Interviewer: The target is a GST N-terminal domain-containing protein from Gammaproteobacteria, possibly a single domain of it: MLHWLTSLISKPLRRDPARQRQVDQETSRLALYQFPLCPFCIKVNRVIRKLNLKIEQRNAASDPNWADELQQLGGKLQTPCLKIEQKDGDRWLYESDDIIRYLRQRFATSRDLSKDHIA

The starting design is a 90-residue minibinder: DDDEEDAEEDAEILREVEDFLKKHRKNYEDSDEFFFPNYKFWKKVLKRIKKRKNKKSKKKLLKKIWKILRKFMGDDVADDFVRQIAKALA

Folding the sequences together gives this model.
């Protein structure tokens, strides 16, 4: 076991259970198109883990269906890309920094960061 | 004997990793337009590490790779990148 590697893991955000259930319902409408060992994808997934989000991972390197969908519907075969399901149609959000800003704006609110609900 | 052969391969791998990251440095700084499936490059690196019989030698190499990665992608991303590599080697 690589002990020094395990000490580098930061702990995810903890929310009150009702807020976490709402977050999980909302993130069920998100999917991250990604390649393994892509630094930008790793950057996004680190934020996903830190914010304690459950987001479906779609490996566009191993599944040609995800690659085709990303190219045809997203518009370019580039990762990371966050697919956001909406009533009016899907939004395809590219660029790791923009994805991170979106996730933080939506899931790192004052309610999410409050210590008042520590169980 | 085996240790010297590992050290020579380590030097080659580390050179290849640094050259790869230098070649793609602009992509890391400007945008996520880094599409080229770099997983094939890292897959080859993983294969070379997996072939090693000496577990201590694998950990040593991973630490050296981690030091290079920090130069190009920052501490947090490099940590998670190497963690993914370590999981794949287990």
């Amino acid at each position: 076991m690589l002990h020094w590697l395990t000490s580098l893991i930061s702990k995810p955000l903890r929310r009150d259970p009702a807020r976490q259930r709402q977050v999980d319902q909302e993130t069920s409408r998100l999917a991250l198109y990604q390649f393994p060992l892509c630094p930008f994808c790793i950057k996004v997934n680190r934020v996903i883990r830190k914010l304690n989000l459950k987001i479906e991972q779609r490996n566009a390197a191993s599944d040609p269906n995800w690659a085709d969908e990303l190219q045809q519907l997203g518009g370019k075969l580039q990762t990371p890309c966050l697919k956001i399901e909406q009533k009016d149609g899907d939004r395809w959000l590219y660029e790791s920094d923009d994805i991170i800003r979106y996730l933080r704006q939506r899931f790192a609110t004052s309610r999410d960061l409050s210590k008042d609900h520590i169980a | 004997d085996d240790d010297e052969e590992d050290a020579e391969e380590d030097a080659e791998i580390l050179r290849e990793v640094e050259d790869f990251l230098k070649k793609h440095r602009k992509n890391y700084e400007d945008s996520d337009e880094f599409f080229f499936p770099n997983y094939k490059f890292w897959k080859k690196v993983l294969k070379r590490i997996k072939k090693r019989k000496n577990k201590k030698s694998k950990k040593k190499l991973l630490k050296k790779i981690w030091k290079i990665l920090r130069k190009f992608m920052g501490d947090d991303v490099a940590d998670d990148f190497v963690r993914q590599i370590a999981k794949a080697l287990a």

What does the site look like?

Designer: The target offers a hydrophobic patch around L37, P39, F40 and I42, with positively charged R46 beside it. Binder helix 4 lies across L37, P39, I42 and R46, while a binder loop reaches target L77, Q78, E95 and S96. The target's N-terminal stretch also touches the binder. All structures and effects on binding here come from a prediction model, not from laboratory tests.

Interviewer: What does the binder substitution K63A do? That helix 3 lysine has no stable contact with the target.

Designer: Predicted affinity is about unchanged. Alanine makes no contact either, and although binder W66 loses target W4, the lysine seems dispensable in this design.

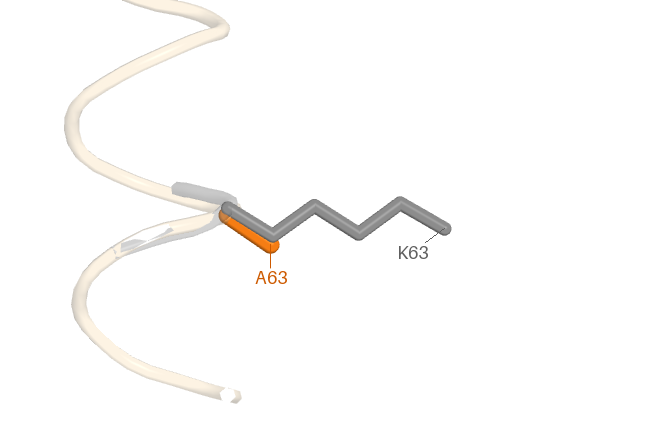
K63A, with no target residue near enough to draw; close-ups show old side chains in gray, new ones in orange and target residues in blue. Here and below, any dashes link polar atoms that lie close in one sampled model; only those that persist from model to model count as bonds in the text.

Interviewer: And E33I? The loop glutamate only grazes target Q78.

Designer: The mutant is neither a better nor a poorer predicted binder, so it isn't kept. Its pose is too uncertain to say what isoleucine touches.

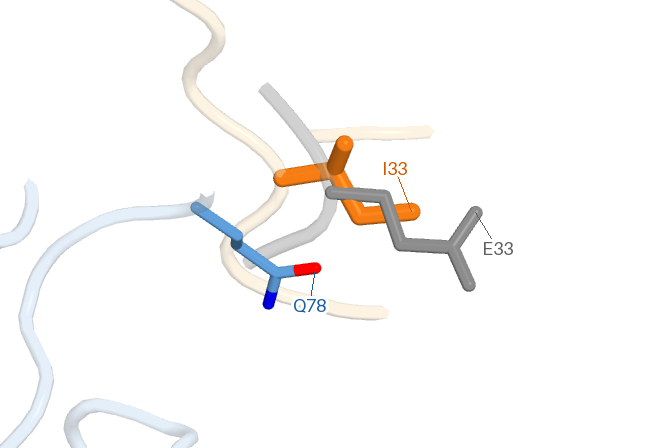
E33I, shown with target Q78.

Interviewer: L62 in helix 3 has no regular partner on the target. What happens with L62G?

Designer: Predicted affinity falls, and no reliable pose emerges. Glycine favors helices poorly and removes a hydrophobic side chain, so the cost may lie in the binder's own fold.

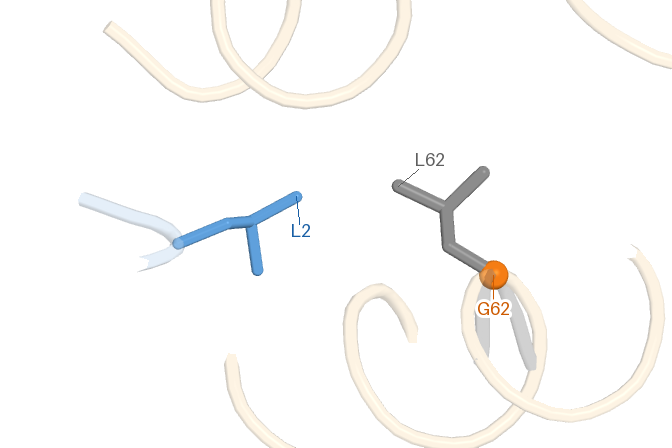
L62G laid onto the earlier pose, with target L2.

Interviewer: Q84 in helix 4 rests against target L37 and I42. How does Q84W fare?

Designer: It is a poorer predicted binder. The model can't place it confidently, but tryptophan may be too bulky for the space beside those residues.

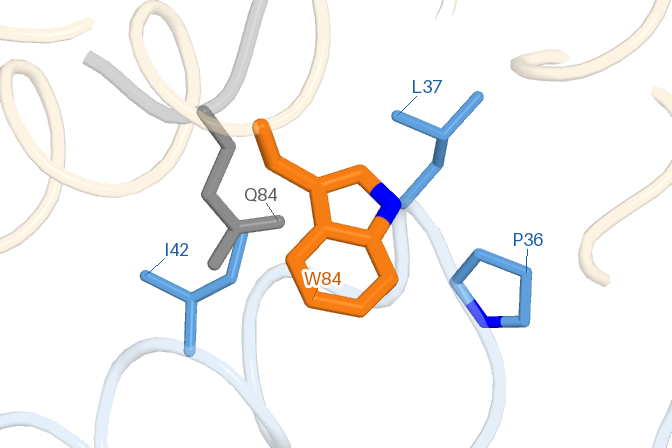
Q84W, shown with target P36, L37 and I42.

Interviewer: What about N38Q, at a helix 2 position with no consistent target contact?

Designer: Expected affinity holds level. Glutamine finds no partner either, and binder Q84 trades target I42 for P36, apparently an even exchange.

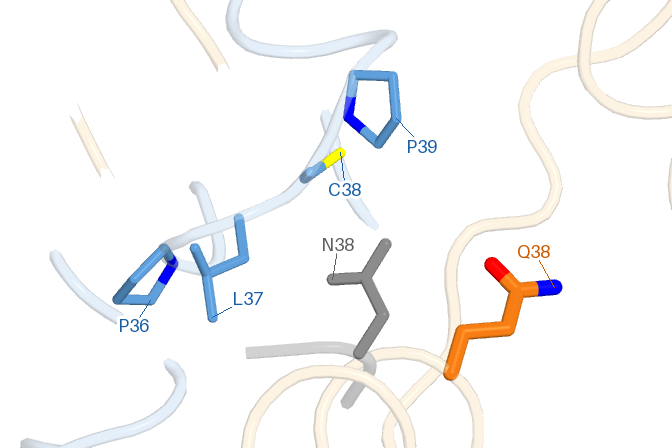
N38Q, shown with target P36, L37, C38 and P39.

Interviewer: D80 in helix 4 lies against target I42 and forms a salt bridge with target R46. What comes of D80A?

Designer: That is expected to reduce affinity. The pose is uncertain, but alanine has no charge to pair with arginine, which is the likely cost.

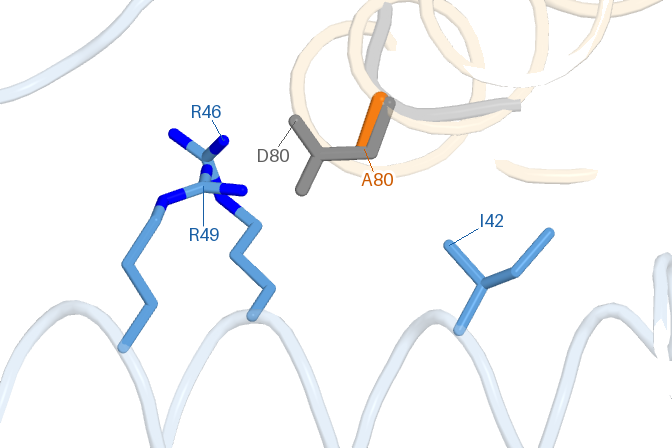
D80A laid onto the earlier pose, with target I42, R46 and R49.

Interviewer: Back to Q84, against target L37 and I42. What does Q84E do?

Designer: There is no clear predicted gain or loss. Glutamate keeps I42 but leaves L37, and binder F36 picks up target L77. Being close to glutamine in size, it probably fits similarly.

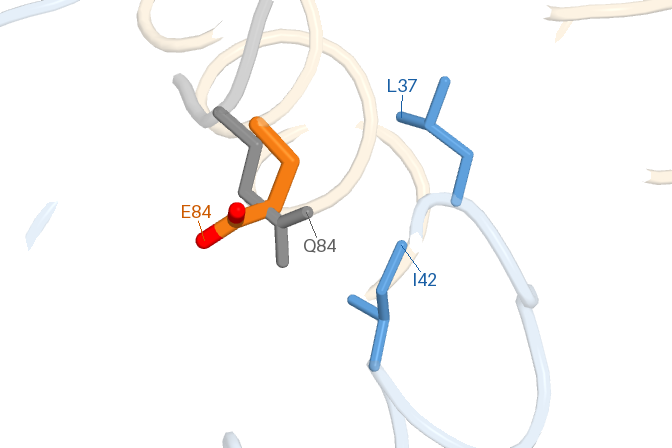
Q84E, shown with target L37 and I42.

Interviewer: And Q84A, shortening the side chain that meets those two residues?

Designer: By the model, it is about as likely to bind. Alanine retains L37. Binder D32 and E33 gain salt bridges to target K43 and K76, respectively, while D32 loses packing on target P80 and E95 and comes near the like-charged target D97. Binder W42 also loses L37. Position 84 seems to tolerate small or medium side chains, and the starting sequence remains the best design so far.

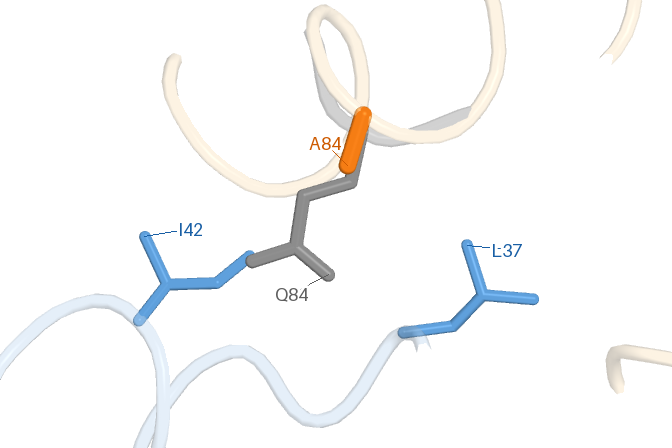
Q84A, with the old binder laid onto the new pose, beside target L37 and I42.

Interviewer: Its neighbor I85 just brushes target L37. What about I85R?

Designer: The result is a predicted loss, with no dependable pose. A charged group may be hard to accommodate in hydrophobic surroundings.

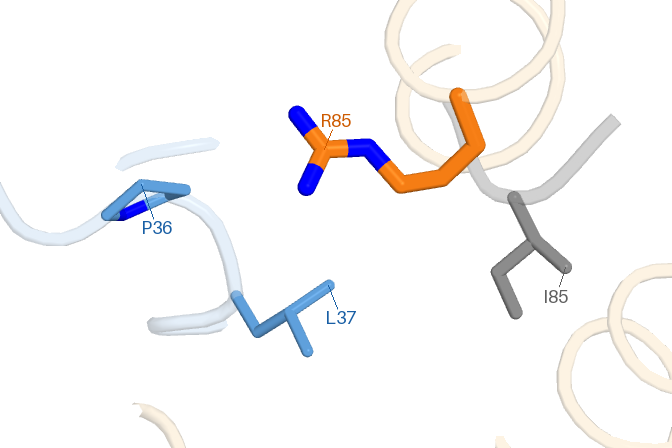
I85R, shown with target P36 and L37.

Interviewer: What if D80, with its packing on target I42 and salt bridge to R46, is changed by D80Y?

Designer: The mutant is less likely to bind, by the model, and its placement is unclear. Small and large uncharged replacements both fare worse, which points to the missing carboxylate.

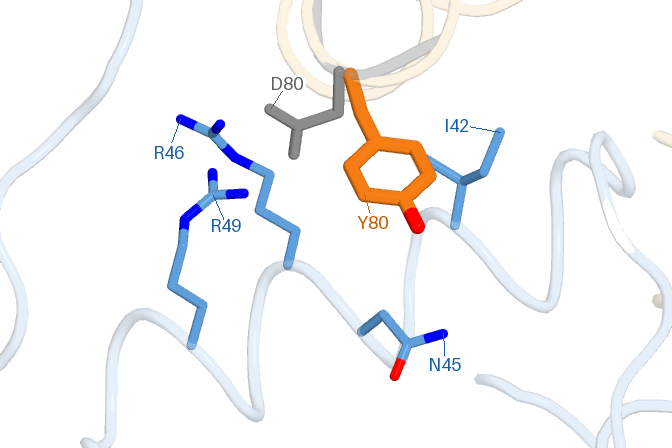
D80Y laid onto the earlier pose, with target I42, N45, R46 and R49.

Interviewer: D76, one helical turn away, also forms a salt bridge with target R46. How does D76F do?

Designer: Predicted affinity drops. There is no trustworthy pose to inspect, but an aromatic ring presumably can't replace the charge pairing.

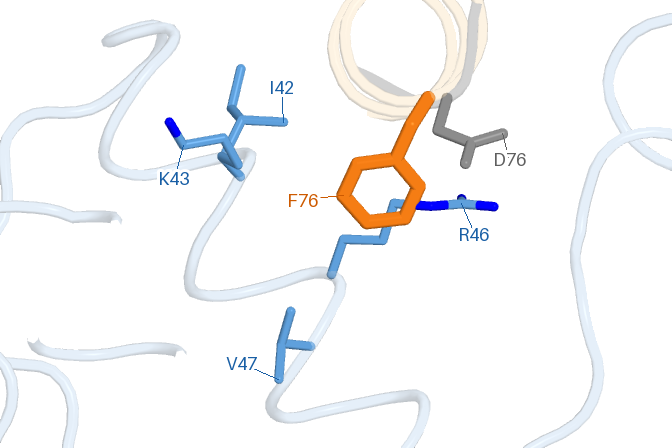
D76F laid onto the earlier pose, with target I42, K43, R46 and V47.

Interviewer: What does I85M do, where isoleucine has that faint contact with target L37?

Designer: Predicted affinity rises sharply, and this mutant becomes the best design so far. Methionine itself still only skims L37. Elsewhere, binder W66 and D79 gain target L5, binder D76 gains target S7, and binder Q84 loses target I42. Methionine is flexible and unbranched, and unlike arginine it is nonpolar, so it may let helix 4 settle better. Its own contact doesn't explain so large an effect.

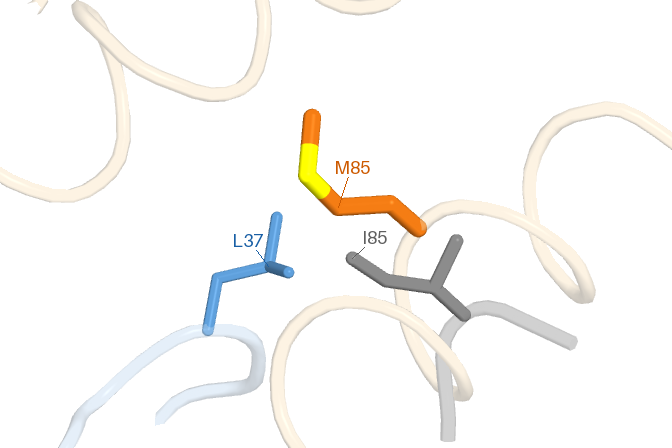
I85M, shown with target L37.

Interviewer: With M85 in place, Y39 in helix 2 sits against target F35, P36 and A61. What about Y39H?

Designer: That is a large predicted loss. Histidine holds no lasting contact, binder F34 loses target F35 and C38, and binder D76 loses target S7. The smaller, more polar ring probably can't cover this nonpolar surface, and nearby packing loosens with it.

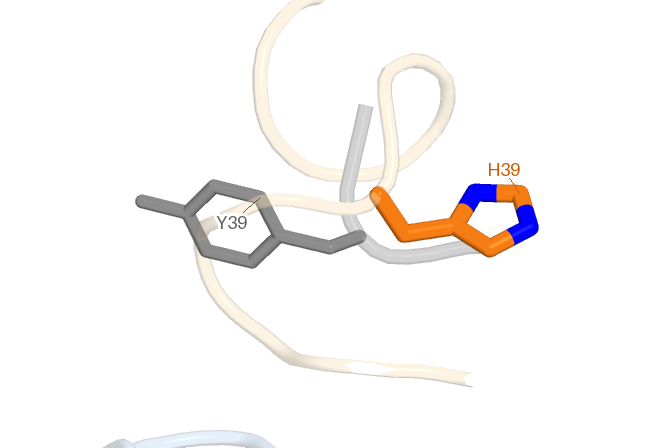
Y39H, with the old binder laid onto the new pose and no target residue near enough to draw.

Interviewer: H24 in helix 1 makes no stable target contact. What happens with H24Y?

Designer: It is expected to enhance affinity, so the best design so far now carries Y24 and M85. Tyrosine reaches target F40, which binder Y28 also touches. A second aromatic ring probably buries more of that phenylalanine.

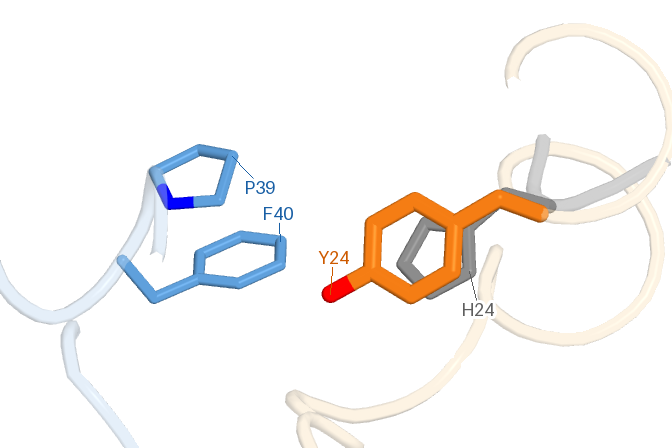
H24Y, shown with target P39 and F40.

Interviewer: How about D30R, at a loop position without a regular target partner?

Designer: It is a poorer predicted binder. Arginine only grazes target E95, while binder F34 loses target P39 and binder F35 loses target L77 and Q78. Reversing the charge may reshape the loop, costing more than a faint approach to an acid repays.

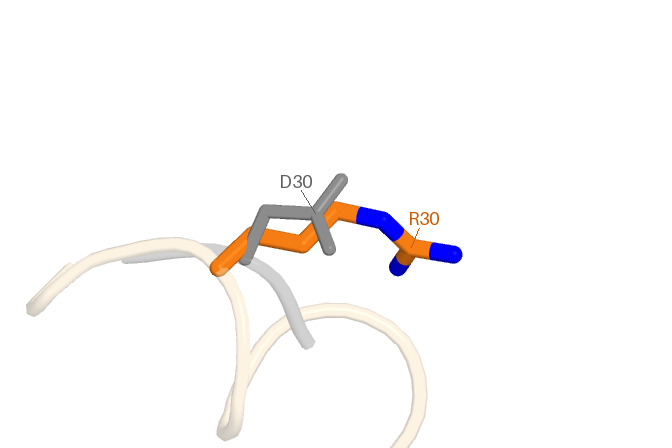
D30R, with no target residue near enough to draw.

Interviewer: Binder F35, in the same loop, lies on target L77 and Q78. What does F35L do?

Designer: Predicted affinity falls. Leucine makes only glancing contact with the target's F35 and L77. Hydrophobicity alone seems insufficient without the reach and flat face of the ring.

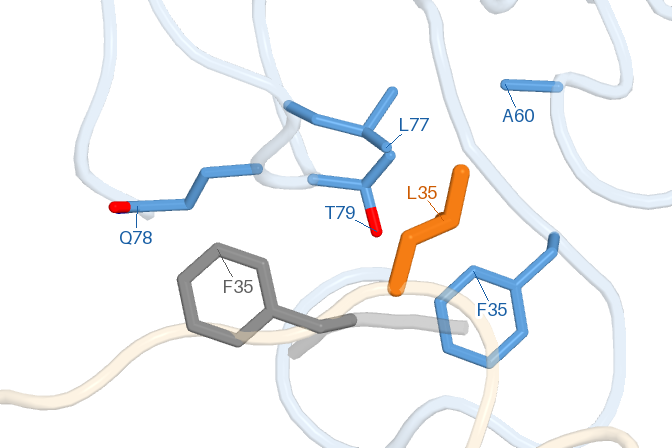
Binder F35L, shown with target F35, A60, L77, Q78 and T79.

Interviewer: V77 in helix 4 nestles against target P39 and I42. And V77A?

Designer: By the model, that mutant is far less likely to bind, and it has no well-defined pose. Removing two methyl groups probably leaves a gap over the hydrophobic patch.

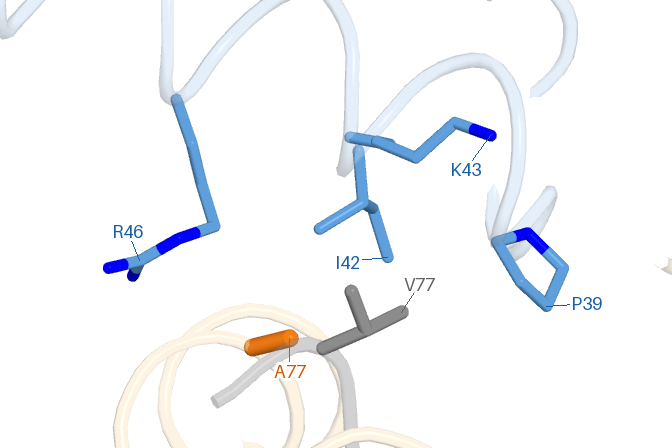
V77A, shown with target P39, I42, K43 and R46.

Interviewer: D76 now touches target S7 as well as pairing with R46. What comes of D76E?

Designer: Predicted affinity stays much the same, so aspartate is retained. Glutamate gives up S7 but preserves the salt bridge. Taken with D76F, this suggests that charge matters more than exact length.

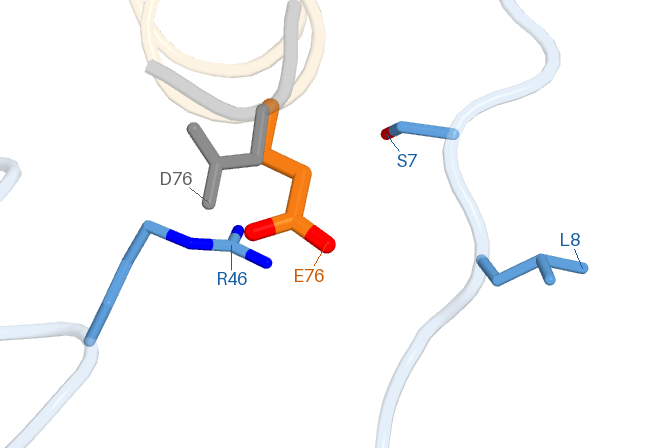
D76E, shown with target S7, L8 and R46.

Interviewer: Y28 in helix 1 leans on target F40. How does Y28E fare?

Designer: It is expected to reduce affinity. Glutamate still touches F40, but a charged side chain is probably a poorer cover for an aromatic ring than tyrosine is.

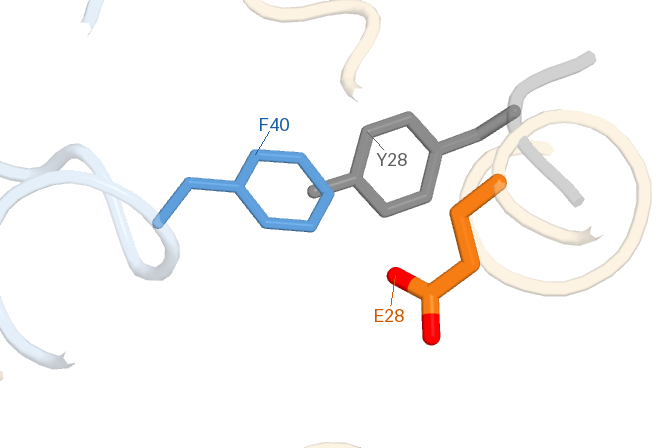
Y28E, shown with target F40.

Interviewer: Which design is best overall?

Designer: The one carrying I85M and H24Y. It is a far better predicted binder than the start, with a confidently modelled interface: DDDEEDAEEDAEILREVEDFLKKYRKNYEDSDEFFFPNYKFWKKVLKRIKKRKNKKSKKKLLKKIWKILRKFMGDDVADDFVRQMAKALA

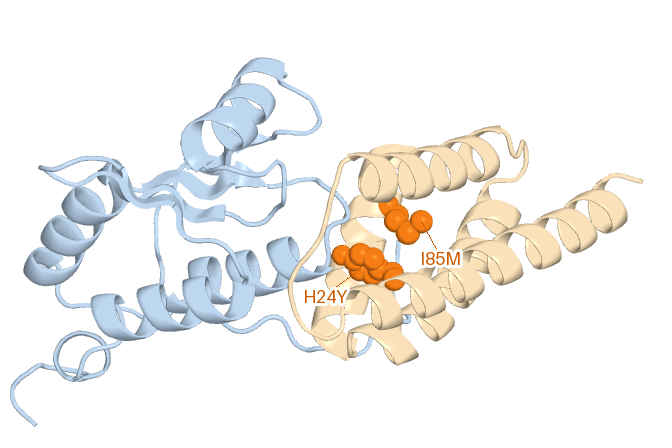
The final complex, with the target in pale blue, the binder in pale orange and the side chains that differ from the start as orange spheres.

Interviewer: So what does this target want from a binder?

Designer: The predictions favor close nonpolar packing with acids alongside. Binder V77 should fill the space over target P39 and I42, and acids at binder 76 and 80 should face target R46, with either aspartate or glutamate serving at 76. Aromatic side chains are favored at binder 24 and 28 for target F40, at 35 for target L77 and Q78, and at 39, where tyrosine covers target F35, P36 and A61. Methionine is preferred at binder 85, perhaps for indirect reasons.

The final model also has binder F34 and F81 on target L37 and P39, binder D32 hydrogen bonding to target S96, and binder W66 and D79 holding the target's N-terminal stretch, though no substitution tests those positions.

The predictions argue against removing either acid facing R46, shrinking binder V77, or trading the contacting aromatics for smaller or charged side chains. They also disfavor tryptophan at binder 84, arginine at 30 or 85, and glycine at 62.